# Substitutions in an antibody Fv directed at acylphosphatase

The target was an acylphosphatase from Hyphomicrobiales.

Target sequence: MTTDPLTVHVAIEGRVQGVGYRAWCADEAAARDLSGWVRNVTGGAVEAVFTGPSDSVVDMLDALWHGPPFARVSLIRDLEAAEPASGAFAVRESA

Starting Fv, numbered sequentially along each chain: VH: QVQLQESGPGLVKPSETLSLTCTVSGFSISNNGWHWVRQAPGKGLEWLGVIYSNGNTNYNTPFTSRLTISVDTSKNQFSLKLSSVTAADTAVYYCARLKSINETHWGQGTLVTVSS VL: EIVLTQSPDFQSVTPKEKVTITCRASQSVGSFLHWYQQKPDQSPKLLIKHAKVSLSGIPSRFSGSGSGTDFTLTINSLEAEDAATYYCQQSTANPRTFGQGTKLEIK

All structures and effects on binding described here were computed predictions, not laboratory measurements.

## VL A93I

Following VL A93I, the Fv was predicted to bind about as strongly as before. In CDR-L3, alanine had only grazed target W65, S74 and L75. The larger isoleucine packed against target L75, while elsewhere VH N54 lost a hydrogen bond to the target H66 backbone. The starting Fv remained the working design.

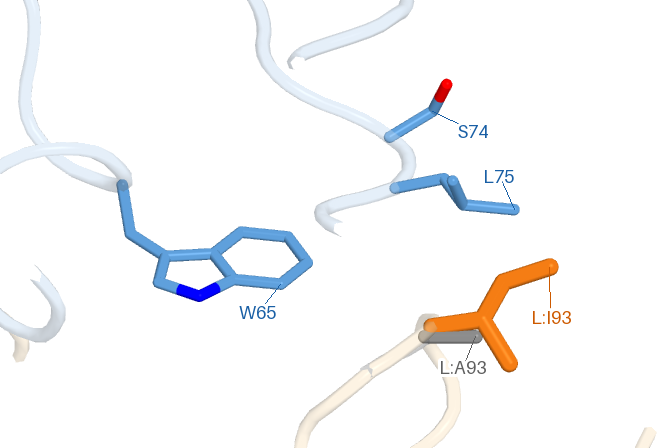
VL A93I beside target W65, S74 and L75, with the old side chain gray, the new one orange and target residues blue. Here and below, any dashes link polar atoms that lie close in one sampled model; the discussion ignores those that don't recur across predictions.

## VL A93S

The modelled interface with VL A93S was likely on a par with that of the working design. Serine brushed the same target residues as alanine, and its hydroxyl found no partner among them. Alanine was retained.

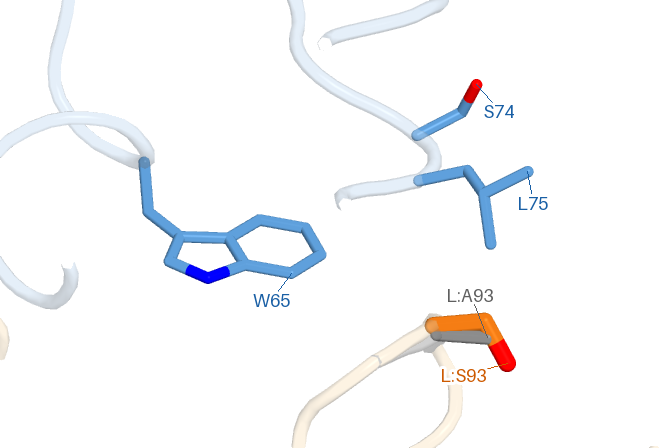
VL A93S near target W65, S74 and L75.

## VH N58D

In the VH N58D variant, the predicted hold on the target was far stronger. The CDR-H2 asparagine had scarcely met target R72 and V73, whereas aspartate formed a salt bridge with R72. Adding a complementary charge with little change in shape probably explained the gain. Hydrogen bonds also appeared from VH N54 to the target A71 backbone and from VH S100 to target D62. This variant became the working design.

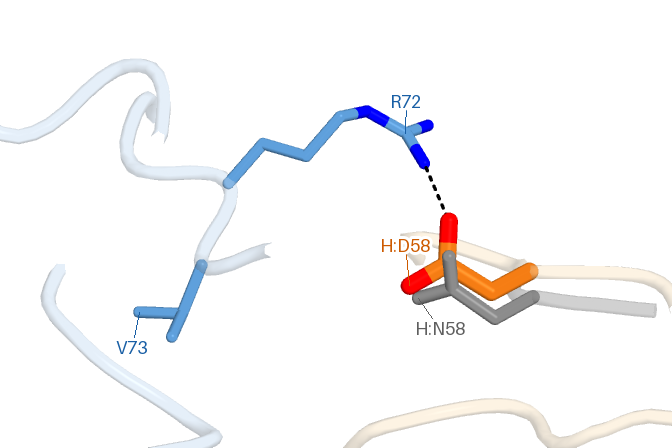
VH N58D with target R72 and V73.

## VL F32Y

Following VL F32Y, the Fv was expected to bind more weakly. The CDR-L1 phenylalanine had lain against target L61, I76, R77 and D78. Tyrosine kept the last two contacts and hydrogen-bonded to D78, but left L61 and I76. The new bond apparently did not repay the lost hydrophobic packing, and phenylalanine stayed.

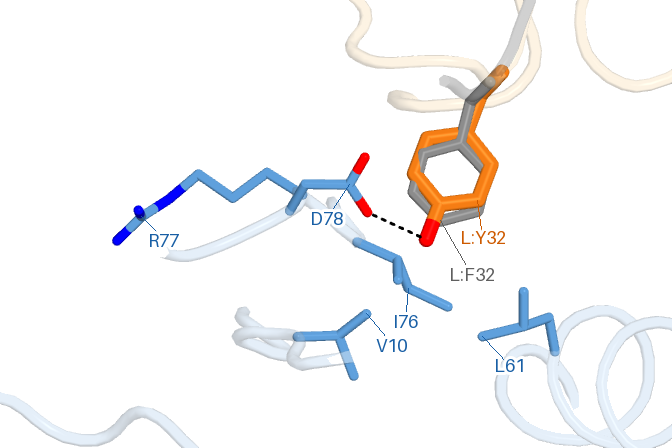
VL F32Y among target V10, L61, I76, R77 and D78.

## VL N94S

The computed interface for VL N94S was likely worse than that of the working design. Both residues made a main-chain hydrogen bond from CDR-L3 to the target S74 backbone, but the shorter serine no longer rested against target W65. That loss was the probable cause, and asparagine was kept.

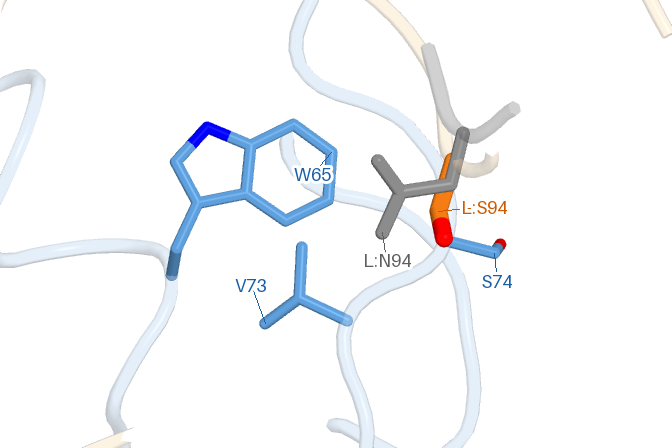
VL N94S beside target W65, V73 and S74.

## VL F32K

In the VL F32K variant, the predicted grip was essentially unchanged. Lysine gave up the ring's packing and formed a salt bridge with target D78, while VL S31 lost its backbone hydrogen bond to that residue. A charge pair may have compensated for lost packing where tyrosine's neutral hydrogen bond could not. The substitution was not carried forward.

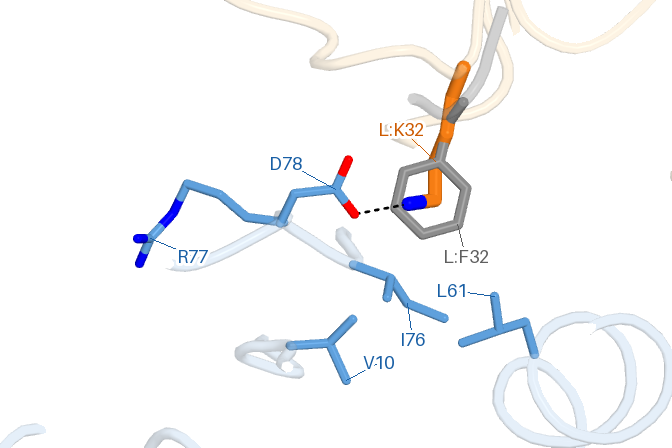
VL F32K among target V10, L61, I76, R77 and D78.

## VH N102F

After VH N102F, predicted binding was about as strong as before. Neither residue at this CDR-H3 position made lasting contact with the target, so the added ring apparently had little to contribute. The working design kept asparagine.

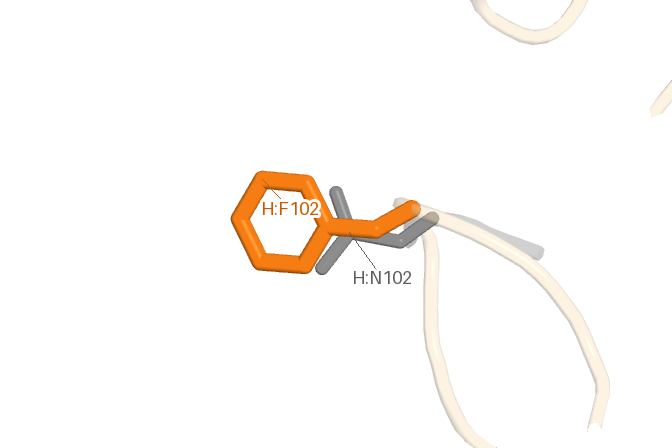
VH N102F, with no target residue near enough to be drawn.

## VL R96L

With VL R96L, the modelled interface likely fell short of the working design's. The long CDR-L3 arginine had reached target W65, whereas leucine made no stable target contact. The backbone hydrogen bond between VL N94 and target S74 also disappeared, suggesting that arginine helped to seat the loop. It was retained.

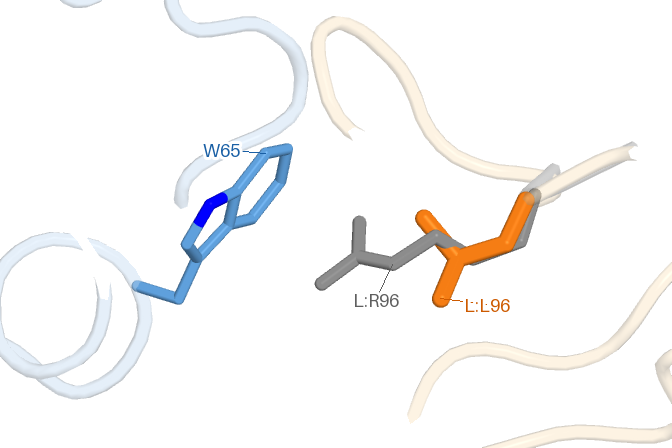
VL R96L with target W65.

## VH S100G

In the VH S100G variant, the computed hold on the target was stronger. Glycine kept the CDR-H3 backbone hydrogen bond to target D62 but lost the one made by serine's hydroxyl. Framework residue VL K49 regained a salt bridge with D62 seen in the starting Fv, and VL F32 gained packing against target V10.

Removing the hydroxyl may have freed the carboxylate for a charged partner. This apparently outweighed several losses, including the contacts of VL N94 with target S74 and VL R96 with target W65. The substitution joined VH N58D in the working design.

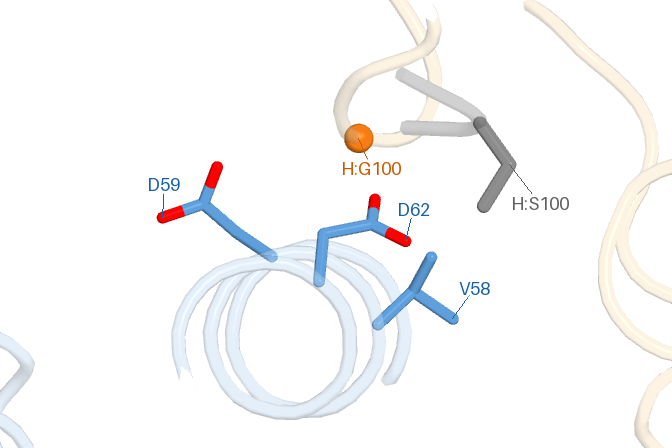
VH S100G beside target V58, D59 and D62.

## VH N32S

Following VH N32S, the Fv was predicted to bind more weakly. Both asparagine and serine in CDR-H1 only skimmed target H66, and the contacts did not explain the decline. The variant was set aside.

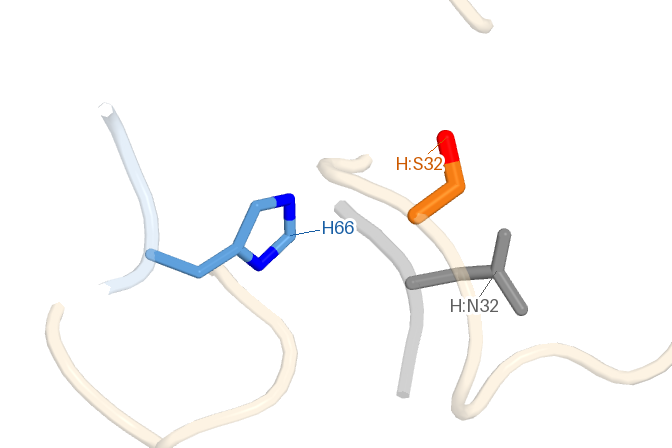
VH N32S near target H66.

## VL S91M

The predicted interface for VL S91M was likely poorer than that of the working design. Methionine, like serine, hardly engaged target W65. Neighbouring VL T92 lost its side-chain hydrogen bond to the target I76 backbone, and VH I101 lost packing against target V58. The added bulk may have disturbed CDR-L3, and serine stayed.

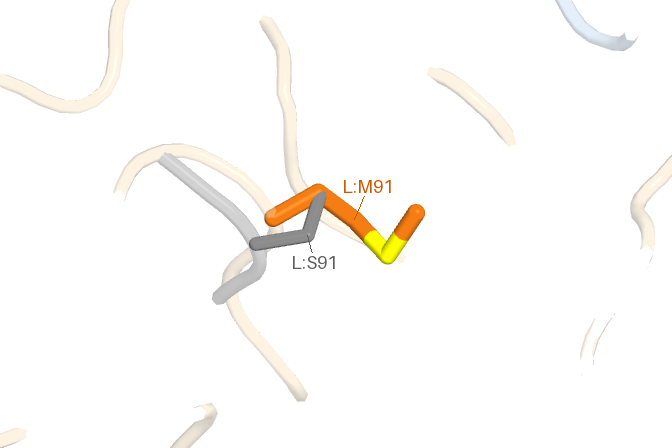
VL S91M, with no target residue close enough to be shown.

## VH D58E

In the VH D58E variant, the expected hold was weaker. Glutamate preserved the salt bridge with target R72, but VH K99 lost its bridge to target D59 and VL N94 its packing against target W65. Accommodating the extra methylene may have shifted the Fv, implying that length mattered here as well as charge. Aspartate was kept.

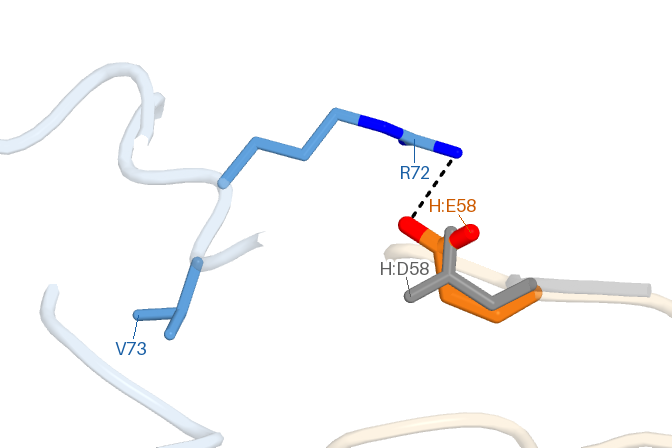
VH D58E with target R72 and V73.

## VH K99L

After VH K99L, computed binding weakened. The CDR-H3 lysine had formed a salt bridge with target D59 while lying near the similarly charged target R32. Leucine removed both interactions and merely brushed target D62, to which VH G100 lost its backbone hydrogen bond. The lost attractions seemed to outweigh any relief from repulsion, and lysine remained.

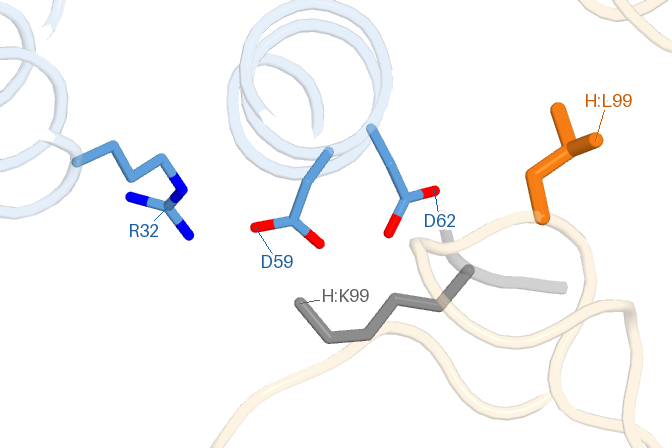
VH K99L near target R32, D59 and D62.

## VL V53L

The modelled interface with VL V53L was likely better than that of the working design. Both side chains packed from CDR-L2 against target S54, and the only other change was lost packing between VL H50 and target L61. Leucine's longer reach may have improved the fit, although the contacts gave no clear reason. The substitution was carried forward.

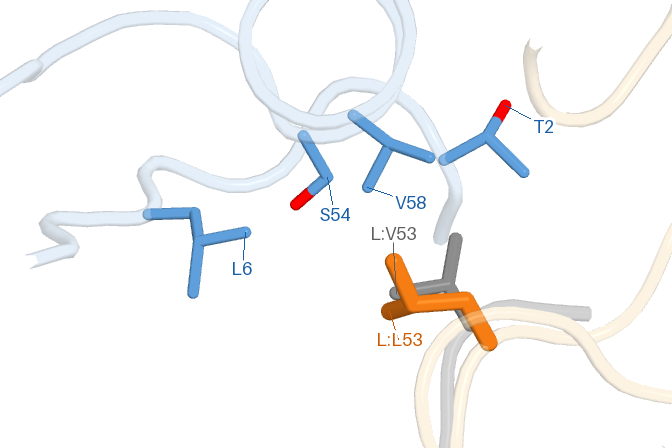
VL V53L among target T2, L6, S54 and V58.

## VL T92W

In the VL T92W variant, the predicted hold was far weaker. The CDR-L3 threonine had hydrogen-bonded to the target I76 backbone through both its main chain and its hydroxyl. Tryptophan kept the main-chain bond and spread across target strand residues L75, I76, R77 and D78. The broader contact apparently could not replace a well-placed hydroxyl, or the ring fitted poorly. Threonine was retained.

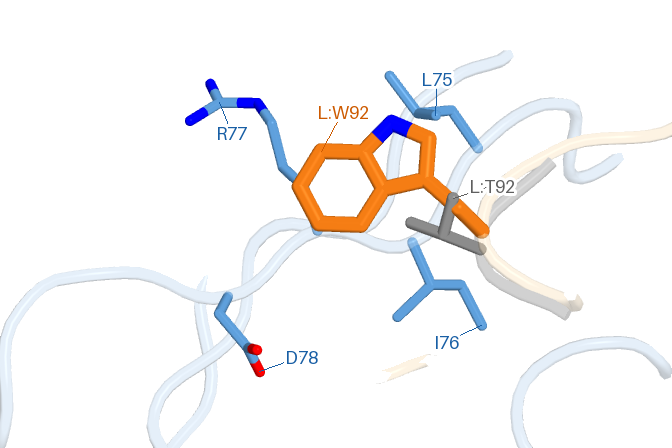
VL T92W alongside target L75, I76, R77 and D78.

## VH I101W

Following VH I101W, the Fv was expected to bind more weakly. The CDR-H3 isoleucine had nestled against target T2, D55 and V58. Tryptophan kept these contacts and added target M1, so lost packing did not explain the result. A bulky ring may have been awkward beside the target's N-terminus. Isoleucine stayed.

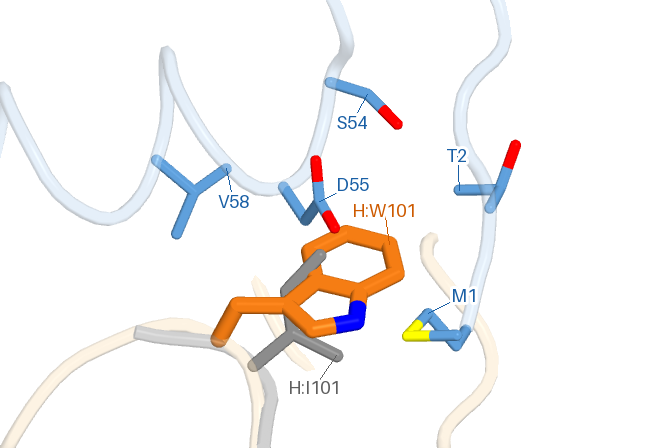
VH I101W among target M1, T2, S54, D55 and V58.

## The design with VH N58D, VH S100G and VL V53L

The best design combined these three substitutions. Its interface was modelled with confidence and was predicted to be far better than that of the starting Fv.

Final sequence: VH: QVQLQESGPGLVKPSETLSLTCTVSGFSISNNGWHWVRQAPGKGLEWLGVIYSNGNTDYNTPFTSRLTISVDTSKNQFSLKLSSVTAADTAVYYCARLKGINETHWGQGTLVTVSS VL: EIVLTQSPDFQSVTPKEKVTITCRASQSVGSFLHWYQQKPDQSPKLLIKHAKLSLSGIPSRFSGSGSGTDFTLTINSLEAEDAATYYCQQSTANPRTFGQGTKLEIK

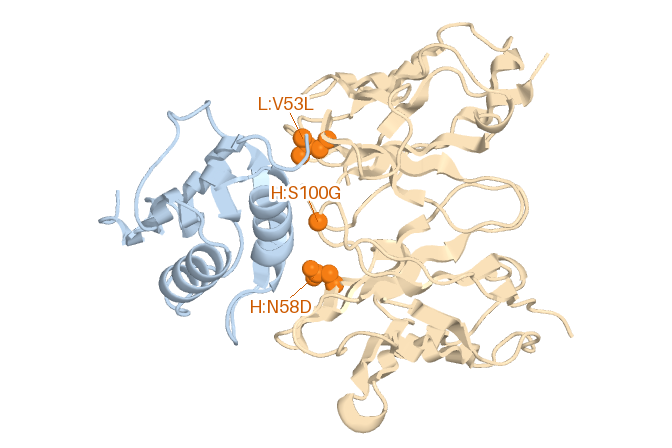
The final complex, with the target pale blue, the Fv pale orange and the substitutions VH N58D, VH S100G and VL V53L as orange spheres.

## What the target asked of a binder

The predictions favored complementary charges at the right distance. The largest gain came from a short acidic side chain at VH 58, facing target R72. Lysines at VH 99 and VL 49 paired with D59 and D62 on a target helix, and glycine at VH 100 bonded to D62 through its backbone alone. Medium-sized aliphatic residues, VH I101 and VL L53, suited the start of that helix.

Small polar side chains engaged the target's backbone, VL T92 at I76 and VH N54 and N56 around the loop leading to A71. Aromatic packing came from VH Y52 against target W65 and H66, and from VL F32 against the patch around target L61 and I76, while VL N94 also met W65. Of these, VH Y52, N54 and N56 were never varied, so their preferences remained untested.

The predictions disfavored lengthening the acid at VH 58, replacing VH K99 or VL R96 with leucine, shortening VL N94 or VH N32 to serine, and placing tyrosine at VL 32, although lysine was tolerated there. Extra bulk brought no predicted benefit at VL 93 or VH 102, and was penalized at VL 91, VH 101 and especially VL 92, even where it touched more of the target.